Fitting a minibinder to an Actinomycetes transposase

The binder covers two patches on a transposase from Actinomycetes, whose sequence here may represent a single domain. One patch is polar and rich in arginine and histidine. The other runs along a helix, where leucines and an isoleucine form a nonpolar strip bordered by more arginines.

Target sequence: MSNPEALAAARARDSDARRKRVLHAIDHATATGSALSVSAVARAAQVHRSFIHRHRDLHAAIDAARRQTPPPGGLTAVTDTSLRTDLTNLKAQNQRLTRHISQLEKRLSQLLGEQVYRASGIGAPAADEELRQHVNHLNQRVTDLRQALEERTDELAAARAANRELMTLLNRS

Starting binder sequence: SSEEELDDILDDADDELVEKLKEILGEENPEYINKTESMFMRAATYAVPNLGMSADELKKLLDSFIESVAEVVAEDEDDDD

Predicted starting complex, target first:
């Protein structure tokens, strides 16, 4: 039977092994053109999806690999009214998705603040209420800012893709 | 061990979340599922270890979030198109 220090070392080595499998899965998917989603990478790496969420550098590596992999059909070659209609529909769908995500971000931030408040009131001694409210507010702001930054990054990438498509259409005139 | 316990708590919440999201959003909308899962799991991954959220508190947060997803989707379907 191993002691507590040996158990901790074994878990650290296992975490490192999972991390390496995820990095290998990303590289393999990029090289083969396989799907680059959190779920697909997790399946290929034989890790739970939550492992990738816990390690933001791995999640960022997936996001970066997706940005470097052009969508099917490429950025060029297609012109006509059909392509313009498709871009309009994708823009509308993107706007709907963005609105839903923004609404959910606000609701989640509110729920998270409520959960911290309830937990503090149940089992903790009477705490400085003003300090607790300030901590909850700051945590909500951090969550909101992180989500907004990611959303803006995604929107910028989408807008750049749409702009390249429109520039291609204009140059074919 | 606290790391193994954290893994179990988050893995369970993620599995339930994805199941419920497929029910609400449909499997034809993988981008909605992926973005919504990622949003919740990043918040949970922060909150459980850093804010001292228990497994029971995470479950309540998860249930409330799932309800919010259903409400947002239902409102948009009724108002849009």
């Amino acid at each position: 039977m191993s002691n507590p220090e040996a158990l901790a070392a074994a878990r650290a080595r296992d975490s490192d092994a999972r991390r390496k499998r995820v990095l290998h899965a990303i590289d393999h998917a990029t090289a083969t053109g396989s799907a680059l989603s959190v779920s697909a990478v997790a399946r290929a790496a034989q890790v739970h999806r939550s492992f990738i969420h816990r390690h933001r550098d791995l999640h960022a590596a997936i996001d970066a690999a997706r940005r470097q992999t052009p969508p099917p059909g490429g950025l060029t070659a297609v012109t006509d009214t059909s392509l313009r209609t498709d871009l309009t529909n994708l823009k509308a769908q993107n706007q709907r998705l963005t609105r839903h995500i923004s609404q959910l971000e606000k609701r989640l931030s509110q729920l998270l603040g409520e959960q911290v408040y309830r937990a503090s009131g149940i089992g903790a001694p009477a705490a400085d209420e003003e300090l607790r409210q300030h901590v909850n507010h700051l945590n909500q702001r951090v969550t909101d800012l992180r989500q907004a930054l990611e959303e803006r990054t995604d929107e910028l990438a989408a807008a750049r893709a749409a702009n390249r498509e429109l520039m291609t259409l204009l140059n074919r005139s | 061990s606290s790391e193994e316990e954290l893994d179990d708590i988050l893995d369970d919440a993620d599995d339930e979340l994805v199941e419920k999201l497929k029910e609400i959003l449909g499997e034809e909308n993988p981008e909605y599922i992926n973005k919504t899962e990622s949003m919740f799991m990043r918040a949970a991954t922060y909150a459980v270890p850093n804010l001292g959220m228990s497994a029971d508190e995470l479950k309540k947060l998860l249930d409330s979030f799932i309800e919010s997803v259903a409400e947002v989707v239902a409102e948009d379907e009724d108002d849009d198109d």

The binder has three helices. The first faces the polar patch around target H48, R49 and R54, the third follows the strip around target L104 and L108, and the second reaches both. All structures, and the effect of every sequence change, come from computer prediction rather than measurement. Each variant is made from the parent, the best design so far, and compared with it. Swaps always refer to binder residues.

Is predicted binding up, down or flat after D15E+E71S+V72I? Down. In the first helix, binder D15 hydrogen-bonds to target H48 and forms a salt bridge with target R49, while the longer glutamate holds neither. In the third, serine gives up binder E71's salt bridge to target R107, although isoleucine keeps the neighbors of binder V72. The lost charge pairs are the likeliest cost, and the starting design remains the parent.

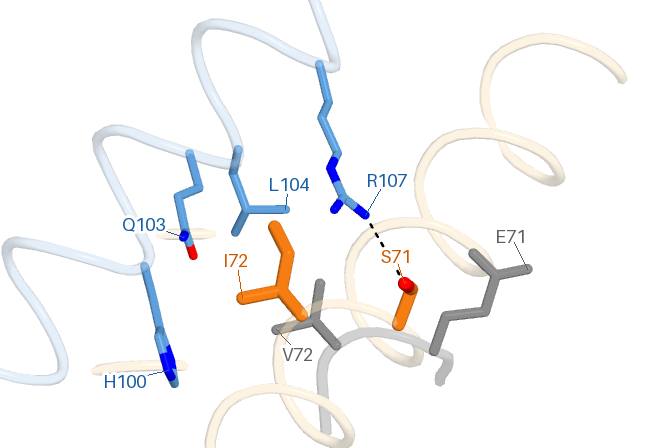
V72I and E71S beside target H100, Q103, L104 and R107, with old side chains gray, new ones orange and target residues blue. Throughout, dashed lines are the polar contacts of just the one model drawn; the text goes by what most predictions agree on, which may be fewer bonds.

Does the L10M+F65N variant gain or lose predicted affinity? It loses affinity. Methionine at binder position 10 rests against target R54 just as leucine does. Binder F65, however, lies on target L104 and L108, and the small, polar asparagine makes no lasting contact there. Uncovering those leucines probably outweighs a new salt bridge between binder D76 and target R96.

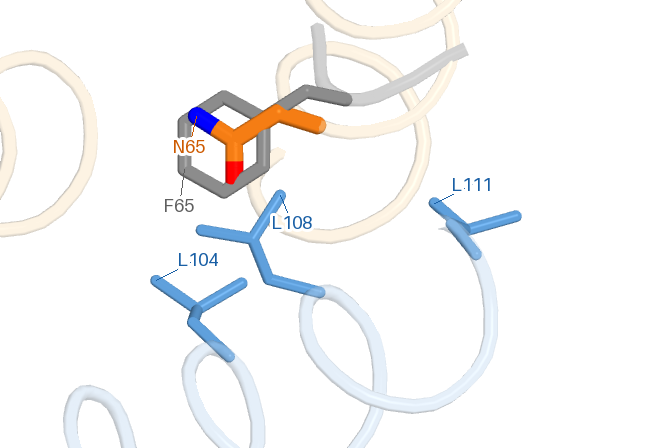
F65N with target L104, L108 and L111.

Does modelled binding survive E37D+M39F+A47K intact? No, it weakens sharply. In the parent's second helix, E37 pairs with target R49, M39 nestles among target I101, L104, E105 and L108, and A47 grazes target L112. The variant cannot be placed reliably, so its contacts are unknown. A shorter acid, a rigid ring or a charge beside a leucine could each spoil the fit.

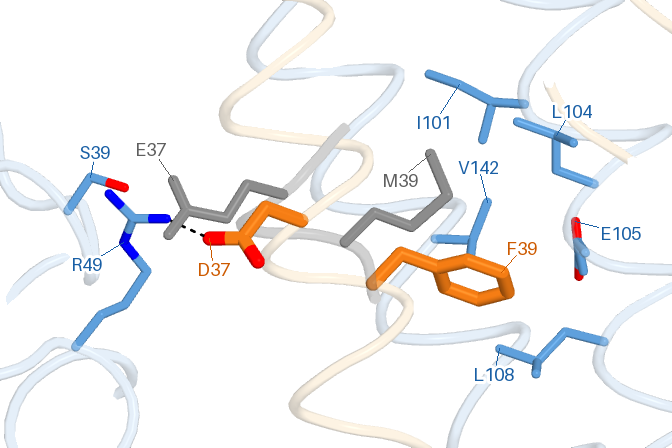
M39F and E37D with target R49, I101, L104, E105 and L108.

Is D15E+Y32L+S68E+V72I expected to make the binder stick better? No, it makes predicted binding much worse. The swaps disturb both patches, including binder Y32 against target L97 and H100, and binder S68 against target R107. No dependable arrangement of the complex emerges. D15E and V72I have now shared two setbacks, but neither has been tested alone.

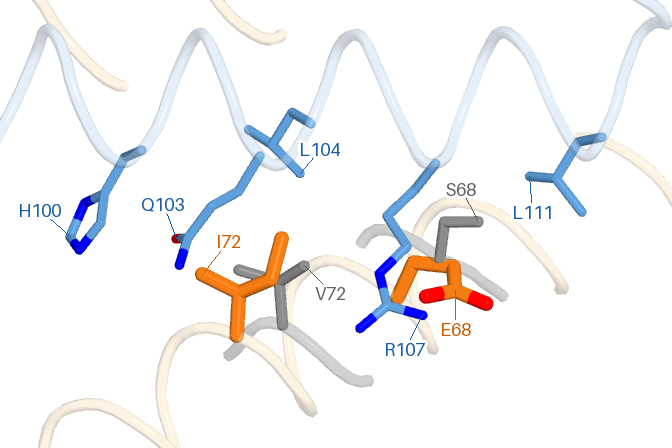
V72I and S68E near target H100, Q103, L104, R107 and L111.

Does D11E+R42L+A43V+T45N weaken or strengthen the binder's computed grip? It weakens it. Removing binder R42 from beside the like charge of target R56 looks attractive. Yet the variant also alters binder D11, which bonds to target S50 and R54, and the small binder residues A43 and T45, near target L108 and R54 respectively. Its placement is too uncertain to show which change does the harm.

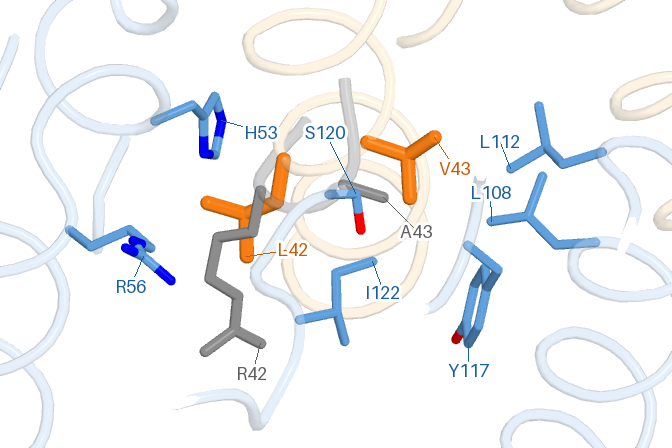
R42L and A43V with target H53, R56, L108 and L112.

Is the target predicted to be bound less tightly after Y32V+E37D+R42Q+V72Q? Yes, far less tightly. Binder V72 normally sits among target H100, Q103, L104 and R107, where a polar glutamine may fit poorly. Binder positions 32 and 37 both lose reach, and position 42 loses its charge. With no trustworthy structure for the variant, the four effects cannot be separated.

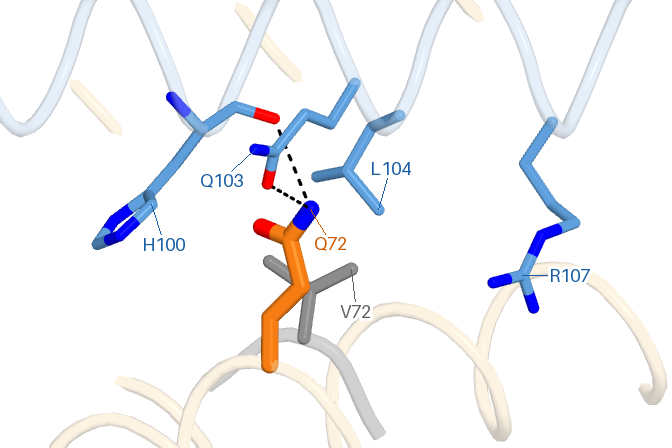
V72Q among target H100, Q103, L104 and R107.

Up, down or flat: where does computed binding go after K35R+M53Y+K60N+L61Q? Down. Binder L61 touches target L111 and L112, whereas glutamine keeps only the latter. The new arginine retains target I101 and adds target L131, the tyrosine settles on target L112, and binder position 60 has no stable partner either way. Thinner nonpolar cover at this end of the strip is a plausible cause.

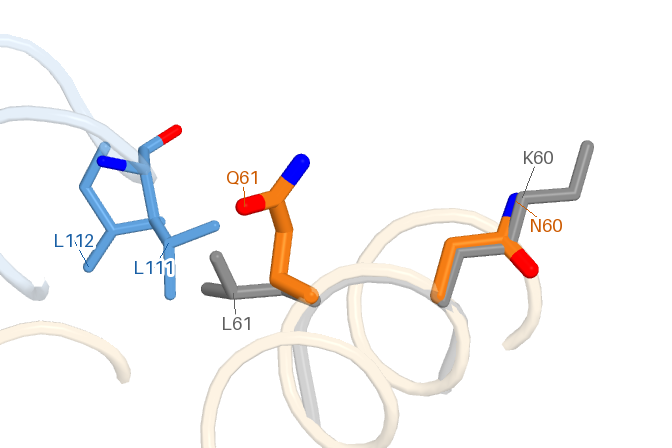
L61Q and K60N with target L111 and L112, the old binder superimposed on the new pose.

Is affinity predicted to be gained or lost with D7T+A43V+K60L+D76Q? Lost, by a wide margin. Binder D7 forms salt bridges with target R18 and R54, and binder D76 pairs with target R99 while hydrogen-bonding to target H100. The new complex is poorly defined, but neutral side chains cannot replace those salt bridges. Losing acids at both patches may explain the drop, though the other swaps could contribute.

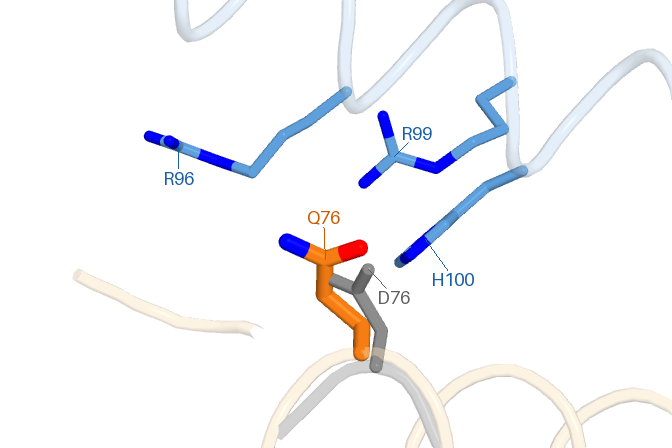
D76Q with target R96, R99 and H100, the variant superimposed on the parent's pose.

Does predicted binding come through D14E+F65P+D76E intact? No, it falls steeply. Binder D14 pairs with target R49 and bonds to the backbone of target S50, a geometry that a longer acid may miss, and the same concern applies at binder D76. Proline removes the ring of binder F65 and tends to break helices. These remain inferences, since the variant finds no convincing position on the target.

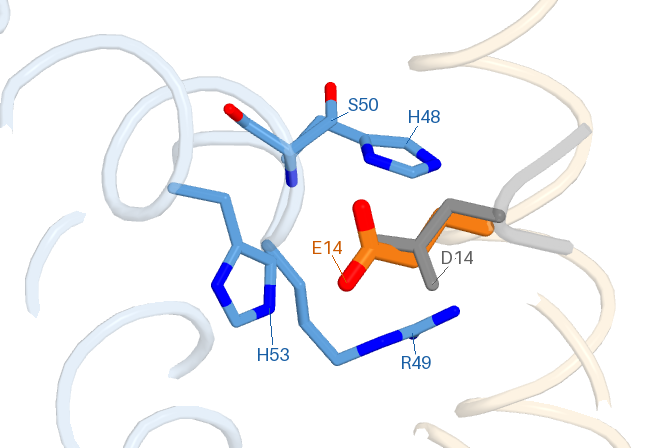
D14E with target H48, R49, S50 and H53, the variant overlaid on the parent's pose.

Would D15M+L51F+V72S make the binder stick better in the prediction? No, it sticks less well. Methionine cannot reproduce binder D15's salt bridge to target R49, phenylalanine adds bulk where binder L51 meets target V116, and serine offers target L104 less nonpolar surface than binder V72 does. Any of these could matter, and the new contacts are unresolved.

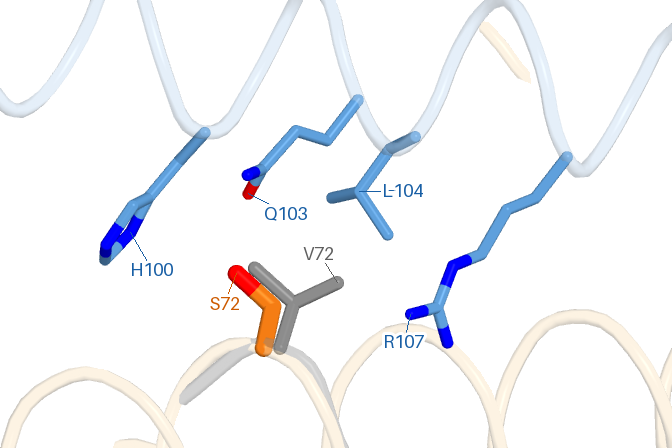
V72S with target H100, Q103, L104 and R107, the variant overlaid on the parent's pose.

Does M39K+D80R loosen or tighten the modelled grip? It loosens it. Lysine brings a charge to the largely nonpolar seat of binder M39, despite the nearby acid of target E105. In the binder's tail, D80 only brushes target R96, and arginine would set like charges together. Both are reasonable suspects, but the variant's docking is too doubtful to decide between them.

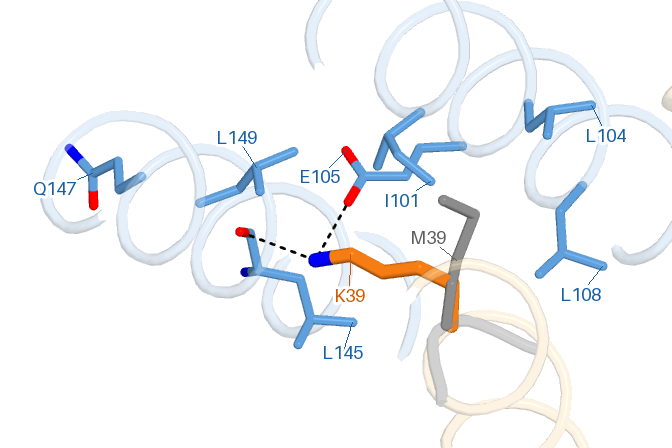
M39K with target I101, L104, E105 and L108.

Should we expect the target to be held less tightly after E4F+Y32E+A47P? No, it is predicted to be held more tightly. Binder Y32 simply leans on target L97 and H100. Glutamate keeps the leucine contact, hydrogen-bonds to the histidine and adds a salt bridge to target R96, which suggests that an acid suits this basic border of the strip. Binder F4 and P47 only skim the target. Elsewhere, binder E3 gains target R11 and binder S38 gains target H53, while binder T45 leaves target R54. No swap is isolated, and all three pass into the new parent.

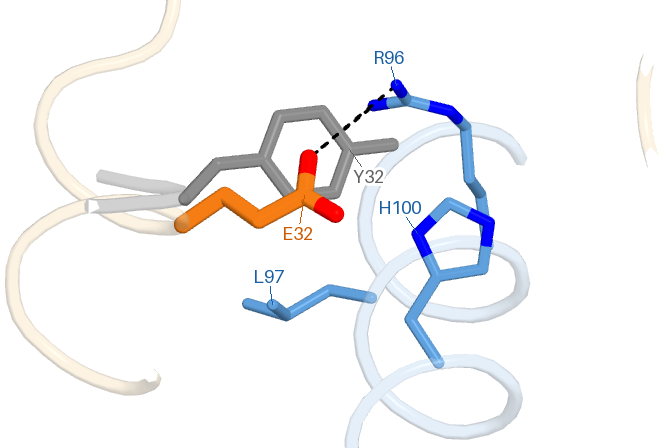
Y32E with target R96, L97 and H100.

Is modelled binding up, down or flat after F4K+F65M? Far down. Binder F4 makes only glancing contact with target D14, whereas binder F65 covers target L104 and L108. Methionine is nonpolar too, but may lack the broad, rigid face this spot needs. That reading fits the asparagine and proline variants, although each carries other swaps and this one gives no reliable complex.

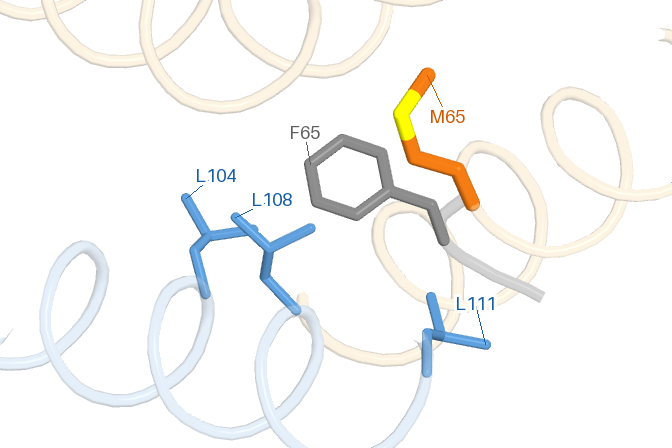
F65M with target L104, L108 and L111.

Does the S2D+E32L+E37Q variant gain or lose computed affinity? It loses a great deal. Leucine cannot make binder E32's polar bonds to target R96 and H100. Glutamine removes the charge of binder E37, which in this parent pairs with target R49 and hydrogen-bonds to target H53. The variant's position is uncertain, but binder S2 has no lasting partner, so the two lost acids are the stronger suspects.

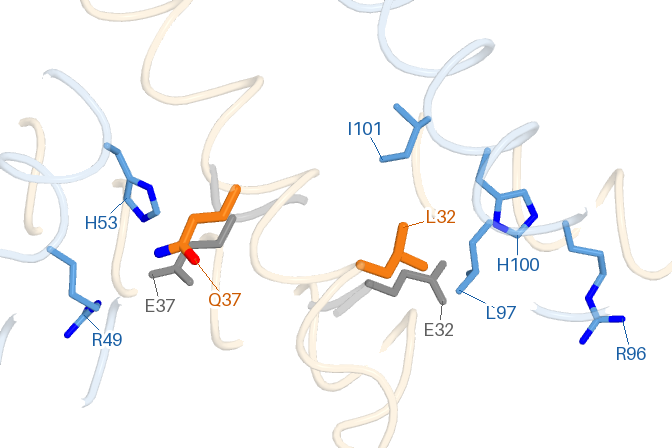
E32L and E37Q with target R49, H53, R96, L97 and H100.

Is binding predicted to survive D7E+V18E+K35Q+R42Q intact? Yes, and it improves. Binder E7 keeps the salt bridges to target R18 and R54, and binder E18 adds one to target R49, which valine hardly reaches. Binder Q42 removes a positive charge from beside target R56, hydrogen-bonds to the backbone of target H53 and lies against target R54 and R56. Binder position 35 trades contact with target L97 for a light touch on target I101. Better charge matching probably helps, though R42Q also appears in an earlier losing variant and is no guarantee of a gain. This variant becomes the parent.

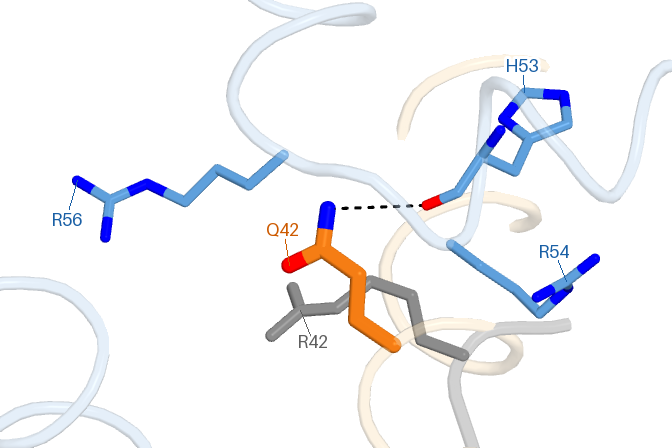
R42Q with target H53, R54 and R56.

Does P49M+S64A make the modelled binder stick better? Yes, predicted binding improves. The contacts do not explain it: binder position 49 has no steady partner before or after, binder position 64 meets target L111 either way, and a backbone hydrogen bond from binder E57 to target Q115 disappears. Methionine and alanine favor helices more than proline and serine do, so the benefit may lie in the binder's own fold. Both swaps are kept.

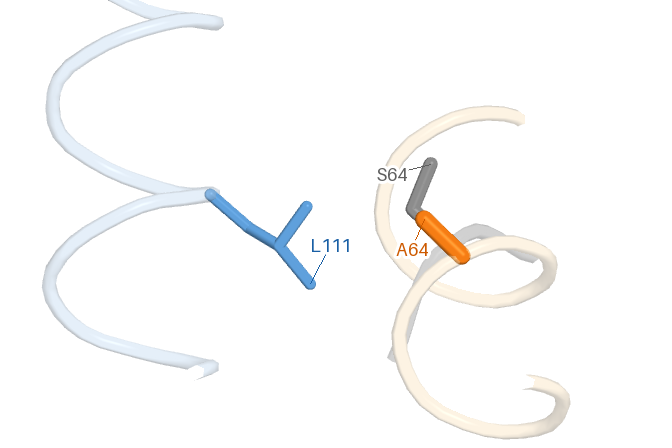
S64A beside target L111.

Will the target be bound less tightly, by prediction, after D11T+S68Y+D76Y? Yes, much less tightly. In the parent, D11 engages target H48 and S50, S68 lies against target R107, and D76 bonds to target R99 and H100. The swaps remove two acids and put two bulky rings along the strip's basic edge. Lost attraction and crowding are both possible, but no firm structure is available to tell.

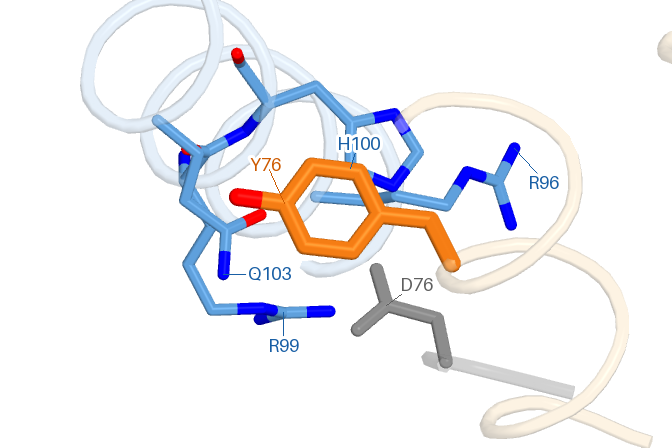
D76Y with target R96, R99, H100 and Q103, the variant superimposed on the parent's pose.

The best design overall carries E4F+D7E+V18E+Y32E+K35Q+R42Q+A47P+P49M+S64A. It is predicted to bind far better than the start, and its interface is modelled with confidence.

Its sequence: SSEFELEDILDDADDELEEKLKEILGEENPEEINQTESMFMQAATYPVMNLGMSADELKKLLDAFIESVAEVVAEDEDDDD

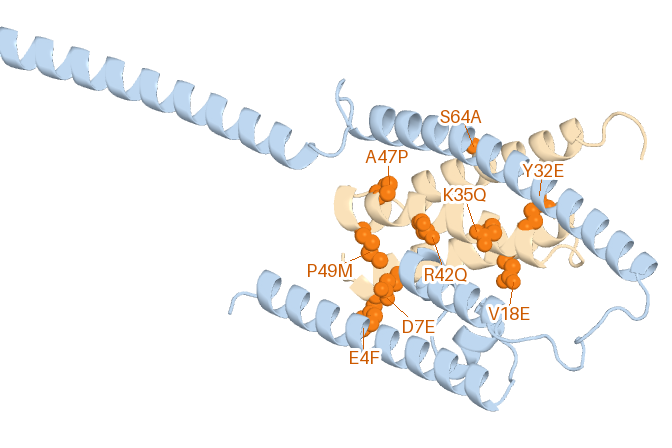
The whole final complex, with the target pale blue, the binder pale orange and side chains that differ from the start as orange spheres.

At the polar patch, the predictions favor an acidic binder face. Binder E7 pairs with target R18 and R54, binder D14, D15, E18 and E37 surround target R49, and binder D11 bonds to target S50. A neutral, hydrogen-bonding glutamine at binder position 42 suits the neighborhood of target R56.

Along the target's leucine strip, they favor nonpolar side chains at binder M39, L61, F65 and V72, bordered by the binder acids E32, E71, E75 and D76, which meet target R99, H100 and R107. Helix-friendly residues at binder positions 49 and 64 may support that arrangement.

Because the swaps always come in groups, the cautions are tentative. The predictions disfavor neutralizing the binder's interface acids, changing their length at positions 11, 14, 15, 37 or 76, replacing its M39 or F65, and putting polar side chains where it covers the target's leucines.